An arginine stands at the rim of a hydrophobic patch on the target, with an aspartate right beside it. The target is a tetracycline repressor-like C-terminal domain-containing protein from Streptomyces, and the binder is a helical minibinder of 75 residues. All structures and binding outcomes here are computed, not measured.

Target sequence: MLESGDGTTYPEPGTDPRAVITAFLRSLRHGLDNPATASALMALAAQADRDPGAAHALAKISEDRHHALNRLLEPSGTQISADDFAQLVGPVMFRRFLDRRPVTDATIDTVVTHWLTSTRQPDGLPS

Starting binder: SKRELMDKLIDAQTKLFFEGESDKGFINYVLEVSKDFPKYHNALKKAVRESKNDDEAVLRIVKVLIPIFNDILAQ

Predicted complex (target, then binder):
Amino acid sequence: MLESGDGTTYPEPGTDPRAVITAFLRSLRHGLDNPATASALMALAAQADRDPGAAHALAKISEDRHHALNRLLEPSGTQISADDFAQLVGPVMFRRFLDRRPVTDATIDTVVTHWLTSTRQPDGLPS
Amino acid sequence: SKRELMDKLIDAQTKLFFEGESDKGFINYVLEVSKDFPKYHNALKKAVRESKNDDEAVLRIVKVLIPIFNDILAQ
Repeated sequence: MLESGDGTTYPEPGTDPRAVITAFLRSLRHGLDNPATASALMALAAQADRDPGAAHALAKISEDRHHALNRLLEPSGTQISADDFAQLVGPVMFRRFLDRRPVTDATIDTVVTHWLTSTRQPDGLPS
Repeated sequence: SKRELMDKLIDAQTKLFFEGESDKGFINYVLEVSKDFPKYHNALKKAVRESKNDDEAVLRIVKVLIPIFNDILAQ
């Protein structure tokens, strides 16, 4: 109903893929700004190589997020592959957890612009 | 079933991590859906009781869920 108290806009379906993907990545950033949430996600990731329950949970979480983005993109006729999904969320994850620098709006805009100009090309209907 | 429980718990993690679910909302939901599985419910309750605040409880719950999921998958 209401937007978050920090001004974060939650994603809604739409006909403009830039707006939808931008909102999706801002929502991802917002969730990762909570230190407890970020630590819990990293605890899950740290166990995935040796704990099938952790690996299963991560795989399903990733699949659910990917499907959620594609559902939001349905009005636009855009569909994002698993590889393109990784290209969109990867820079946010890398900045948050490895570089540990702020994920700025400029970072998000750069990621979305790069995707729009290099991967989403012909008639806009992926297979 | 235990598989349905696992699916609900993973969904709760997705909502927590990426969809704005509050720490308290996550904790309450996890305790509610696990009520019919005493072994898992007791482990999750213990994680909450040992925590000083909701932030610590969230981290402990996610860690406790890993062996719970391993147990369910081994069924």

The binder initially meets the target with two helices. Helix 1 sets Phe17 and Phe18 against the target's Leu41 and Ile61, and Glu19 against that arginine, Arg65. Helix 4 runs along an alanine-rich surface from the target's Ala36 to His56. Every swap is in the binder, and each variant is built on the current lead, beginning with this design.

## Variant 1: Phe18 and Val58

Our model suggests that swapping phenylalanine 18 to histidine and valine 58 to isoleucine severely hinders recognition of the target. The binder's Phe18 rests against the target's Leu28, Leu41, Ile61 and Arg65, whereas its Val58 only grazes the surface. The variant cannot be placed reliably, but a smaller, polar ring in such greasy surroundings is the likelier culprit.

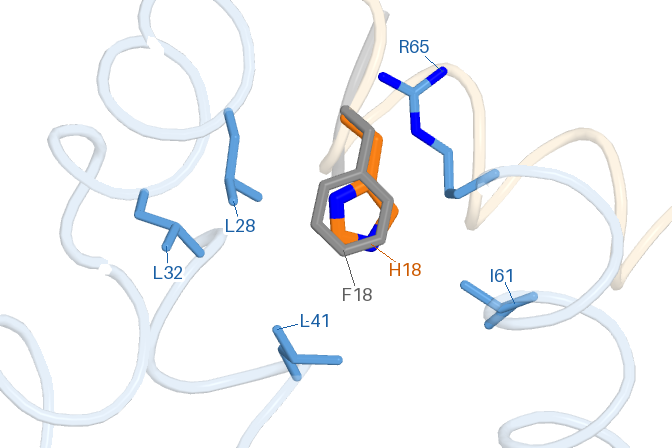
Phenylalanine 18 to histidine, overlaid on the earlier pose, with the old side chain gray, the new one orange, and the target's Leu28, Leu41, Ile61 and Arg65 blue. Here and below, any dashes link polar atoms that lie close in one sampled model; some don't hold up in repeat predictions, and the text doesn't count them.

## Variant 2: Arg3 and Phe69

After swapping arginine 3 to serine and phenylalanine 69 to isoleucine, we expect weaker binding than with the current lead. The binder's Arg3 has no lasting contact, while its Phe69 lies over the target's Gly53 and Ala57. Such small residues leave a flat surface that probably suits a ring better than a branched chain, though there is no dependable pose to check.

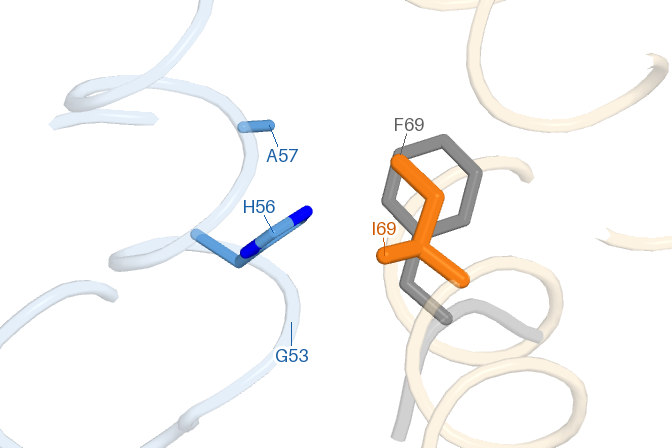
Phenylalanine 69 to isoleucine beside the target's Gly53, His56 and Ala57.

## Variant 3: Leu16 and Asn70

Leucine 16 to isoleucine and asparagine 70 to glutamine, placed in the current lead, shift predicted binding unfavorably. The binder's Leu16 is peripheral, but its Asn70 hydrogen-bonds to the target's Asp51 and the backbone of Gly53. Glutamine carries the same amide one carbon farther out and may overshoot those partners, although the variant's placement is uncertain.

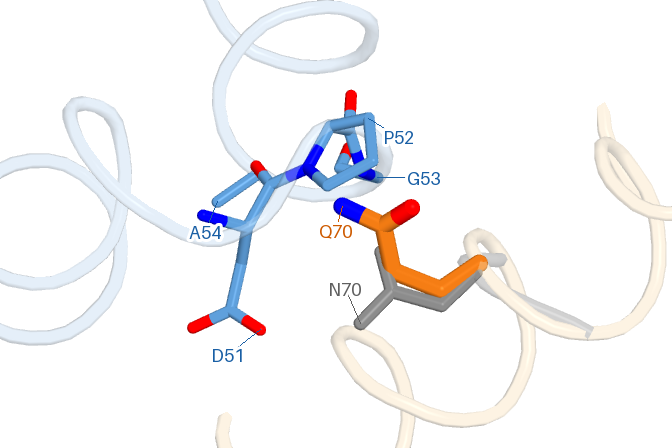
Asparagine 70 to glutamine, overlaid on the earlier pose, near the target's Asp51, Pro52 and Gly53.

## Variant 4: Leu59 and Asn70

The model suggests that leucine 59 to tryptophan with asparagine 70 to glutamate greatly hinders recognition. No trustworthy pose emerges, and either swap could be responsible. Tryptophan may be too bulky where leucine meets the target's Ser39 and Ala40, while glutamate replaces a hydrogen-bond donor with a negative charge beside the target's Asp51. The starting design remains the current lead.

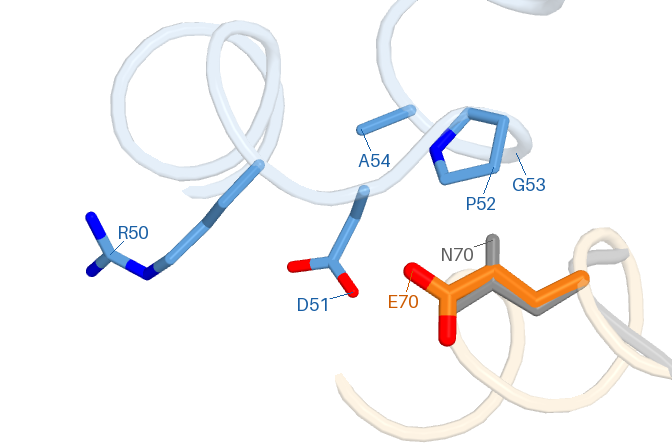
Asparagine 70 to glutamate, overlaid on the earlier pose, near the target's Arg50, Asp51 and Gly53.

## Variant 5: Asp23 and Asp55

Following the swaps of aspartate 23 to leucine and aspartate 55 to glutamate, the target is predicted to be bound far better, and this becomes the current lead. The contacts hardly explain so large a gain. The binder's Leu23 brushes the target's Asn34 and Thr37, as aspartate did, and position 55 stays against the target's Ala36. Elsewhere, the binder's Glu19 settles against the target's Arg65, though also near the like-charged Asp64. Shedding a charge at position 23 may help, but neither swap is tested alone.

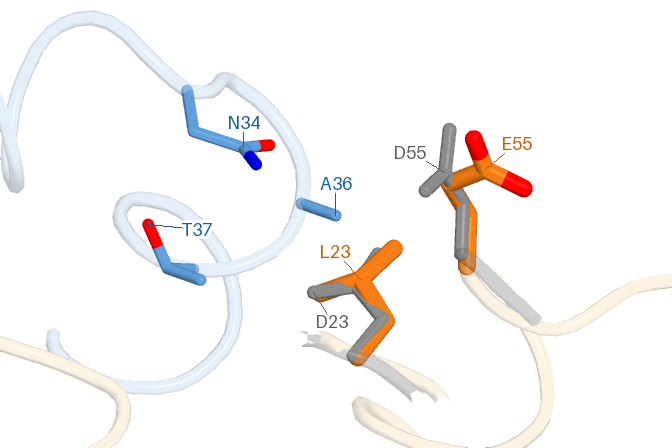
Aspartate 23 to leucine and aspartate 55 to glutamate, with the target's Asn34, Ala36 and Thr37.

## Variant 6: Phe17 and Glu55

Phenylalanine 17 to isoleucine and glutamate 55 back to aspartate shift modelled binding unfavorably. The binder's Phe17 spans the target's Thr37, Ala40, Leu41, Leu44 and Ile61, of which isoleucine holds only Leu41. The binder's Leu59 also comes off the target's Ala40. Either acid at position 55 reaches the target's Ala36, so the lost ring seems the better explanation, though the reversal may contribute.

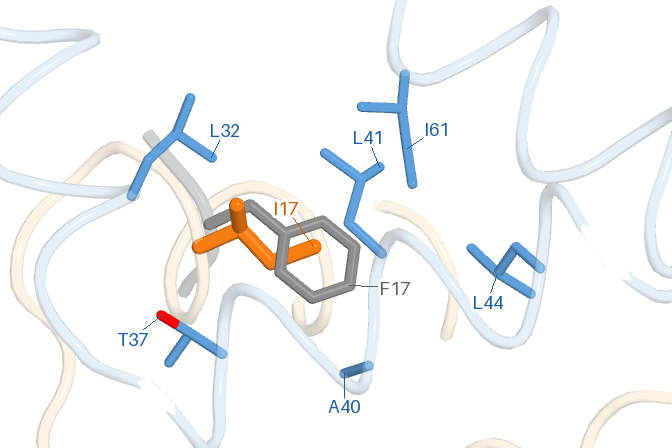
Phenylalanine 17 to isoleucine among the target's Thr37, Ala40, Leu41, Leu44 and Ile61.

## Variant 7: Met6 and Lys63

Our model suggests that methionine 6 to threonine with lysine 63 to alanine sharply impairs recognition. In the current lead, Met6 leans on the target's His56 and Lys63 on the target's Ala43. Both replacements are shorter and may fail to reach, but without a reliable pose that remains an inference.

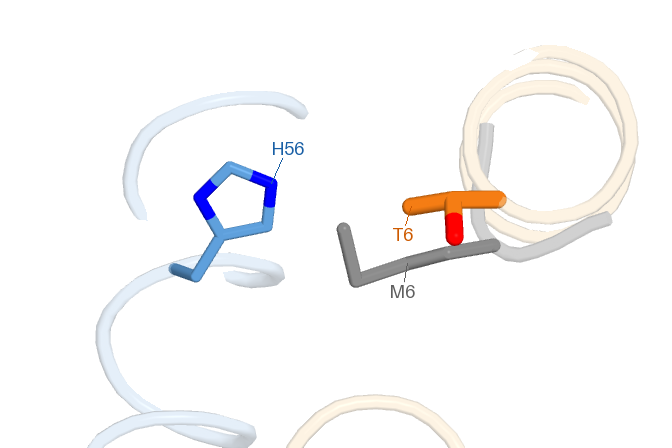
Methionine 6 to threonine beside the target's His56.

## Variant 8: Glu19 and Lys63

With glutamate 19 to tryptophan and lysine 63 to glutamate, the target is expected to be bound far worse. The first swap removes the acid that forms a salt bridge with the target's Arg65, and the second reverses the charge lying over the target's Ala43. Either could be costly, and the model settles on no convincing arrangement.

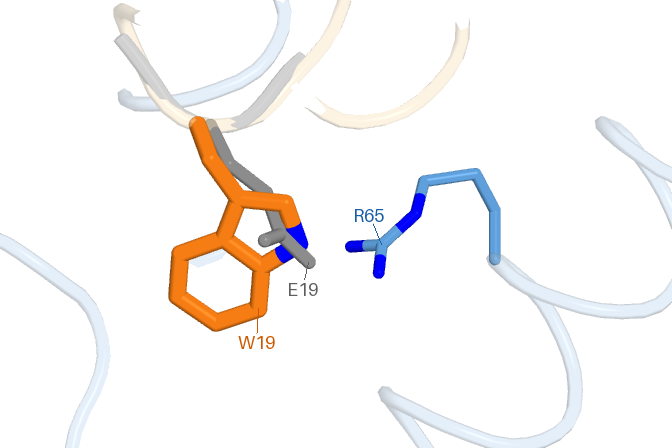
Glutamate 19 to tryptophan beside the target's Arg65.

## Variant 9: Gln13 and Leu59

Glutamine 13 to leucine and leucine 59 to valine, placed in the current lead, shift predicted binding favorably, and both are carried forward. The binder's Gln13 only skims the target's Leu44, Ala57 and Ile61, whereas leucine sits against Ile61, plausibly extending the hydrophobic interface. The binder's Val59 draws back from the target's Ser39 and Ala40, so close packing there appears dispensable. A possible repulsion between the binder's Asp11 and the target's Asp64 also disappears.

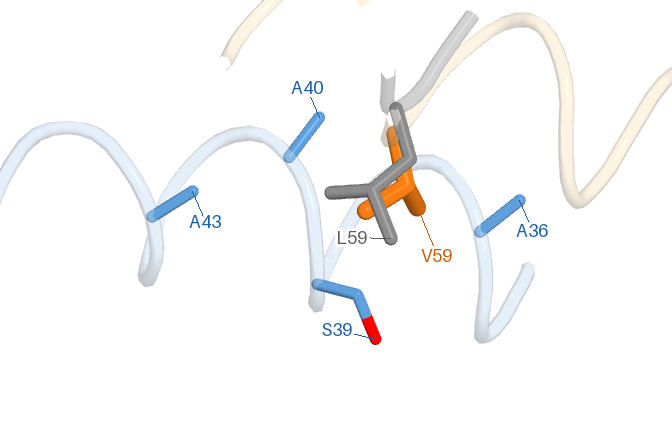
Leucine 59 to valine near the target's Ala36, Ser39, Ala40 and Ala43.

## Variant 10: Thr14 and His41

The model suggests that threonine 14 to glycine with histidine 41 to glutamine enhances recognition, making this the current lead. The binder's Thr14 presses on the target's Arg65, which glycine scarcely reaches. That arginine now gains a salt bridge to the binder's Asp11 and keeps the one to Glu19, though it packs less closely with the glutamate. The binder's Phe18 adds contact with the target's Phe24, while its Asp11 is again near the target's Asp64.

Glycine usually destabilizes a helix, but here it may make room for the arginine. Binder position 41 has no persistent target contact before or after, although an effect through the fold is possible.

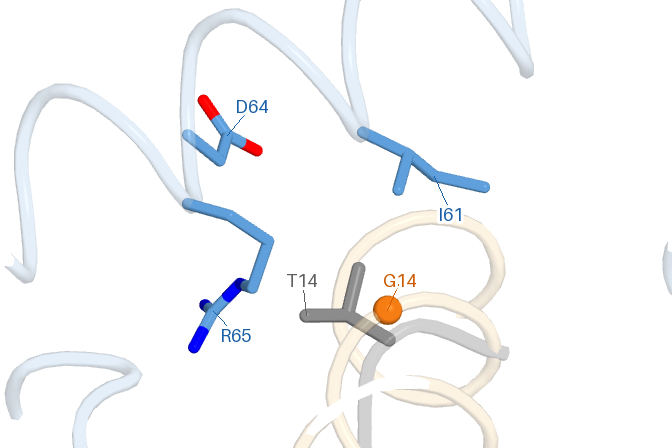
Threonine 14 to glycine near the target's Ile61, Asp64 and Arg65.

## Variant 11: Asp11 and Glu55

After swapping aspartate 11 to tryptophan and glutamate 55 to tryptophan, we expect much weaker binding. The binder's Trp11 gives up the salt bridge to the target's Arg65 for contact with its Leu2, and the binder's Trp55 covers the target's Pro35 and Ala36. New hydrogen bonds also form to the target's N-terminal stretch. That segment is probably mobile, so these contacts may be poor compensation for the charge pair.

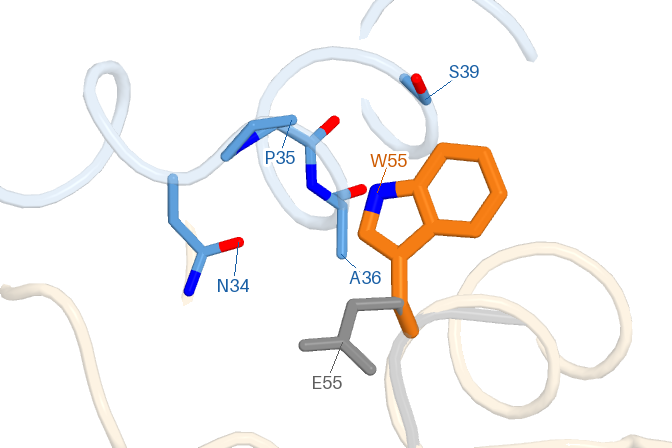
Glutamate 55 to tryptophan near the target's Asn34, Pro35, Ala36 and Ser39.

## Variant 12: Glu19 and Phe69

Glutamate 19 to leucine and phenylalanine 69 to leucine shift computed binding unfavorably. The target's Arg65 loses its salt bridges to both Glu19 and Asp11 of the binder, which hints that the acids work together. The binder's Leu69 keeps the target's Gly53 but lets go of Ala57, again consistent with a preference for a ring. Both losses may matter.

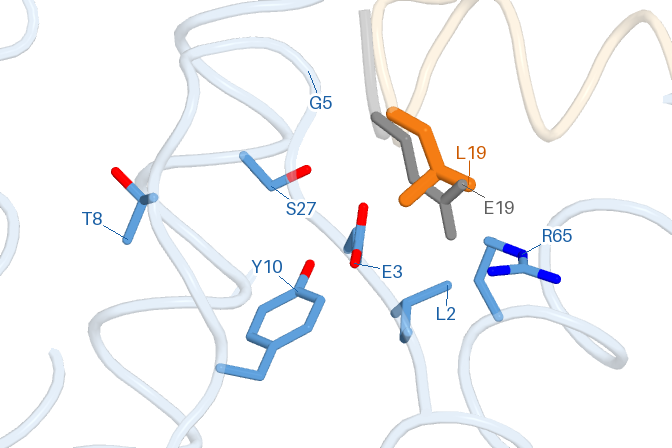
Glutamate 19 to leucine near the target's Tyr10, Ser27 and Arg65.

## Variant 13: Lys15 and Phe26

Our model suggests that lysine 15 to arginine with phenylalanine 26 to isoleucine has little effect on recognition, so the current lead stands. Either base at position 15 merely grazes the target's Arg65, and position 26 makes no steady contact. The binder's Leu16 gains packing with the target's Thr37 as its Leu23 loses packing with the target's Asn34, perhaps an even trade.

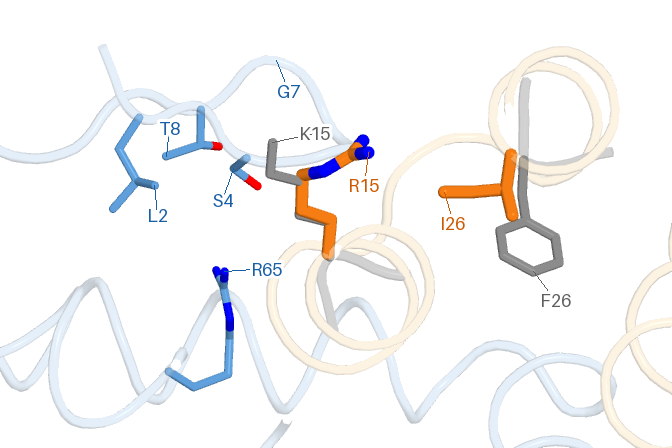
Lysine 15 to arginine and phenylalanine 26 to isoleucine, with the target's Leu2, Thr8 and Arg65.

## Variant 14: Ile10 and Glu19

Following isoleucine 10 to valine and glutamate 19 to lysine, the target is predicted to be bound worse. Valine retains the target's Ala57 and Lys60 but falls short of Ile61. Lysine cannot pair with the target's Arg65 and lies against its Tyr10 instead. The missing acid is a suspect shared with the other variants at position 19, though each carries a second swap.

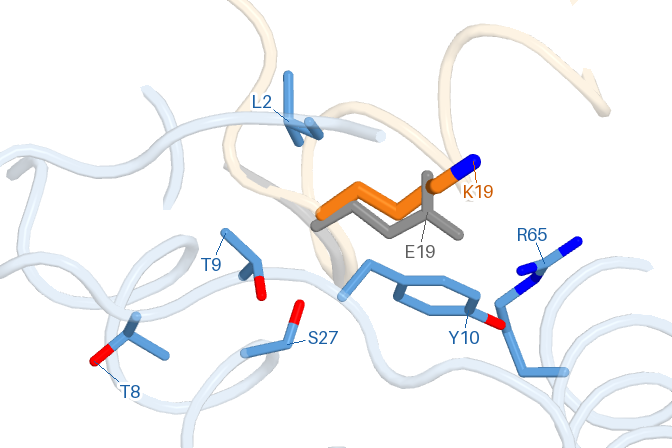
Glutamate 19 to lysine near the target's Tyr10, Ser27 and Arg65.

## Variant 15: Asp7 and Phe17

Aspartate 7 to glutamate and phenylalanine 17 to leucine, placed in the current lead, shift predicted binding sharply for the worse. Position 7 loses only a glancing touch on the target's Lys60. Leucine keeps the target's Thr37, Leu41 and Ile61 but misses Ala40 and Leu44, and the binder's Phe18 loses its backbone hydrogen bond to the target's Leu28. As with isoleucine, an aliphatic chain seems unable to cover what the ring does.

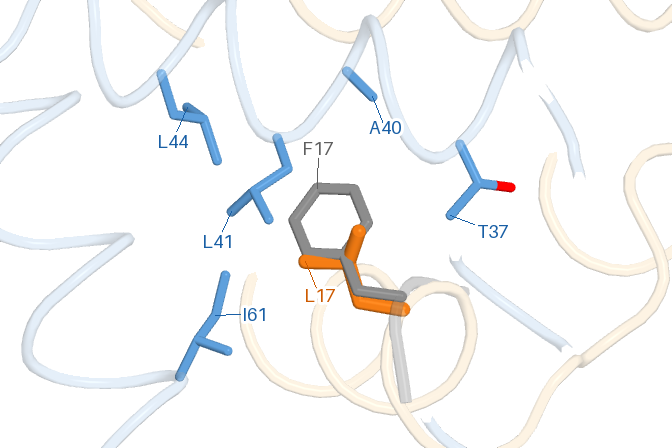
Phenylalanine 17 to leucine among the target's Thr37, Ala40, Leu41, Leu44 and Ile61.

## Variant 16: Leu13 and Ile66

The model suggests that leucine 13 to serine with isoleucine 66 to valine strongly hinders recognition. The binder's Ile66 nestles among the target's Leu44, Gln47, Asp51 and Ala54; valine loses Leu44 and Gln47 and picks up Gly53. Packing also loosens at the binder's Ile10, Phe18 and Asn70, suggesting a wider shift. Serine actually contacts the target's Ile61, which the binder's Leu13 only brushes in the current lead, but its hydroxyl may suit that nonpolar spot poorly.

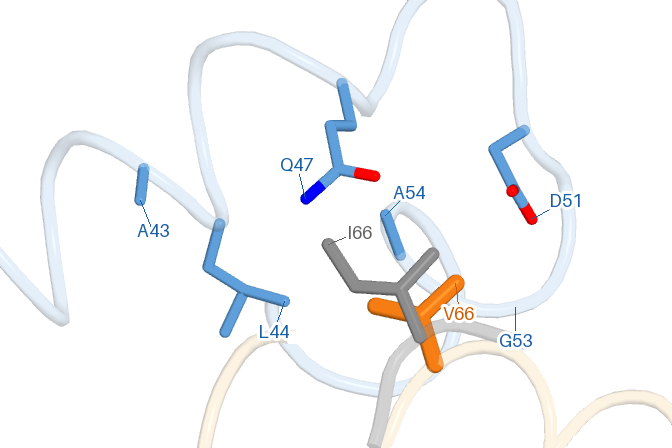
Isoleucine 66 to valine near the target's Leu44, Gln47, Asp51, Gly53 and Ala54.

## What the target wants from a binder

The best design overall is variant 10, predicted to bind far better than the start. It carries leucine at positions 13 and 23, glycine at 14, glutamine at 41, glutamate at 55 and valine at 59.

Final binder: SKRELMDKLIDALGKLFFEGESLKGFINYVLEVSKDFPKYQNALKKAVRESKNDEEAVVRIVKVLIPIFNDILAQ

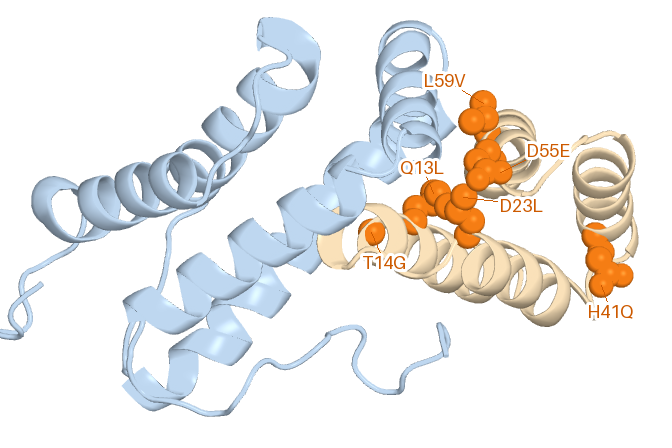
The final complex, with the target pale blue, the binder pale orange, and side chains that differ from the start as orange spheres.

Since the swaps come in pairs, preferences at single positions are inferred. On binder helix 1, the predictions favor phenylalanines at 17 and 18 over the hydrophobic patch around the target's Leu41 and Ile61, supported by isoleucine at 10 and leucine at 13. They also favor acids at 11 and 19 to pair with the target's Arg65, with glycine at 14 leaving it room.

On binder helix 4, they favor isoleucine at 66 reaching the target's Leu44 and Gln47, a ring at 69 over the target's Gly53 and Ala57, and asparagine at 70 bonding to the target's Asp51 and Gly53. Valine suffices at binder position 59, while long side chains at 6 and 63 look worth keeping. The predictions disfavor replacing the interface phenylalanines with smaller side chains, shortening the binder's Ile66, lengthening its Asn70, adding tryptophans around the rim, and taking away either acid that faces the target's Arg65.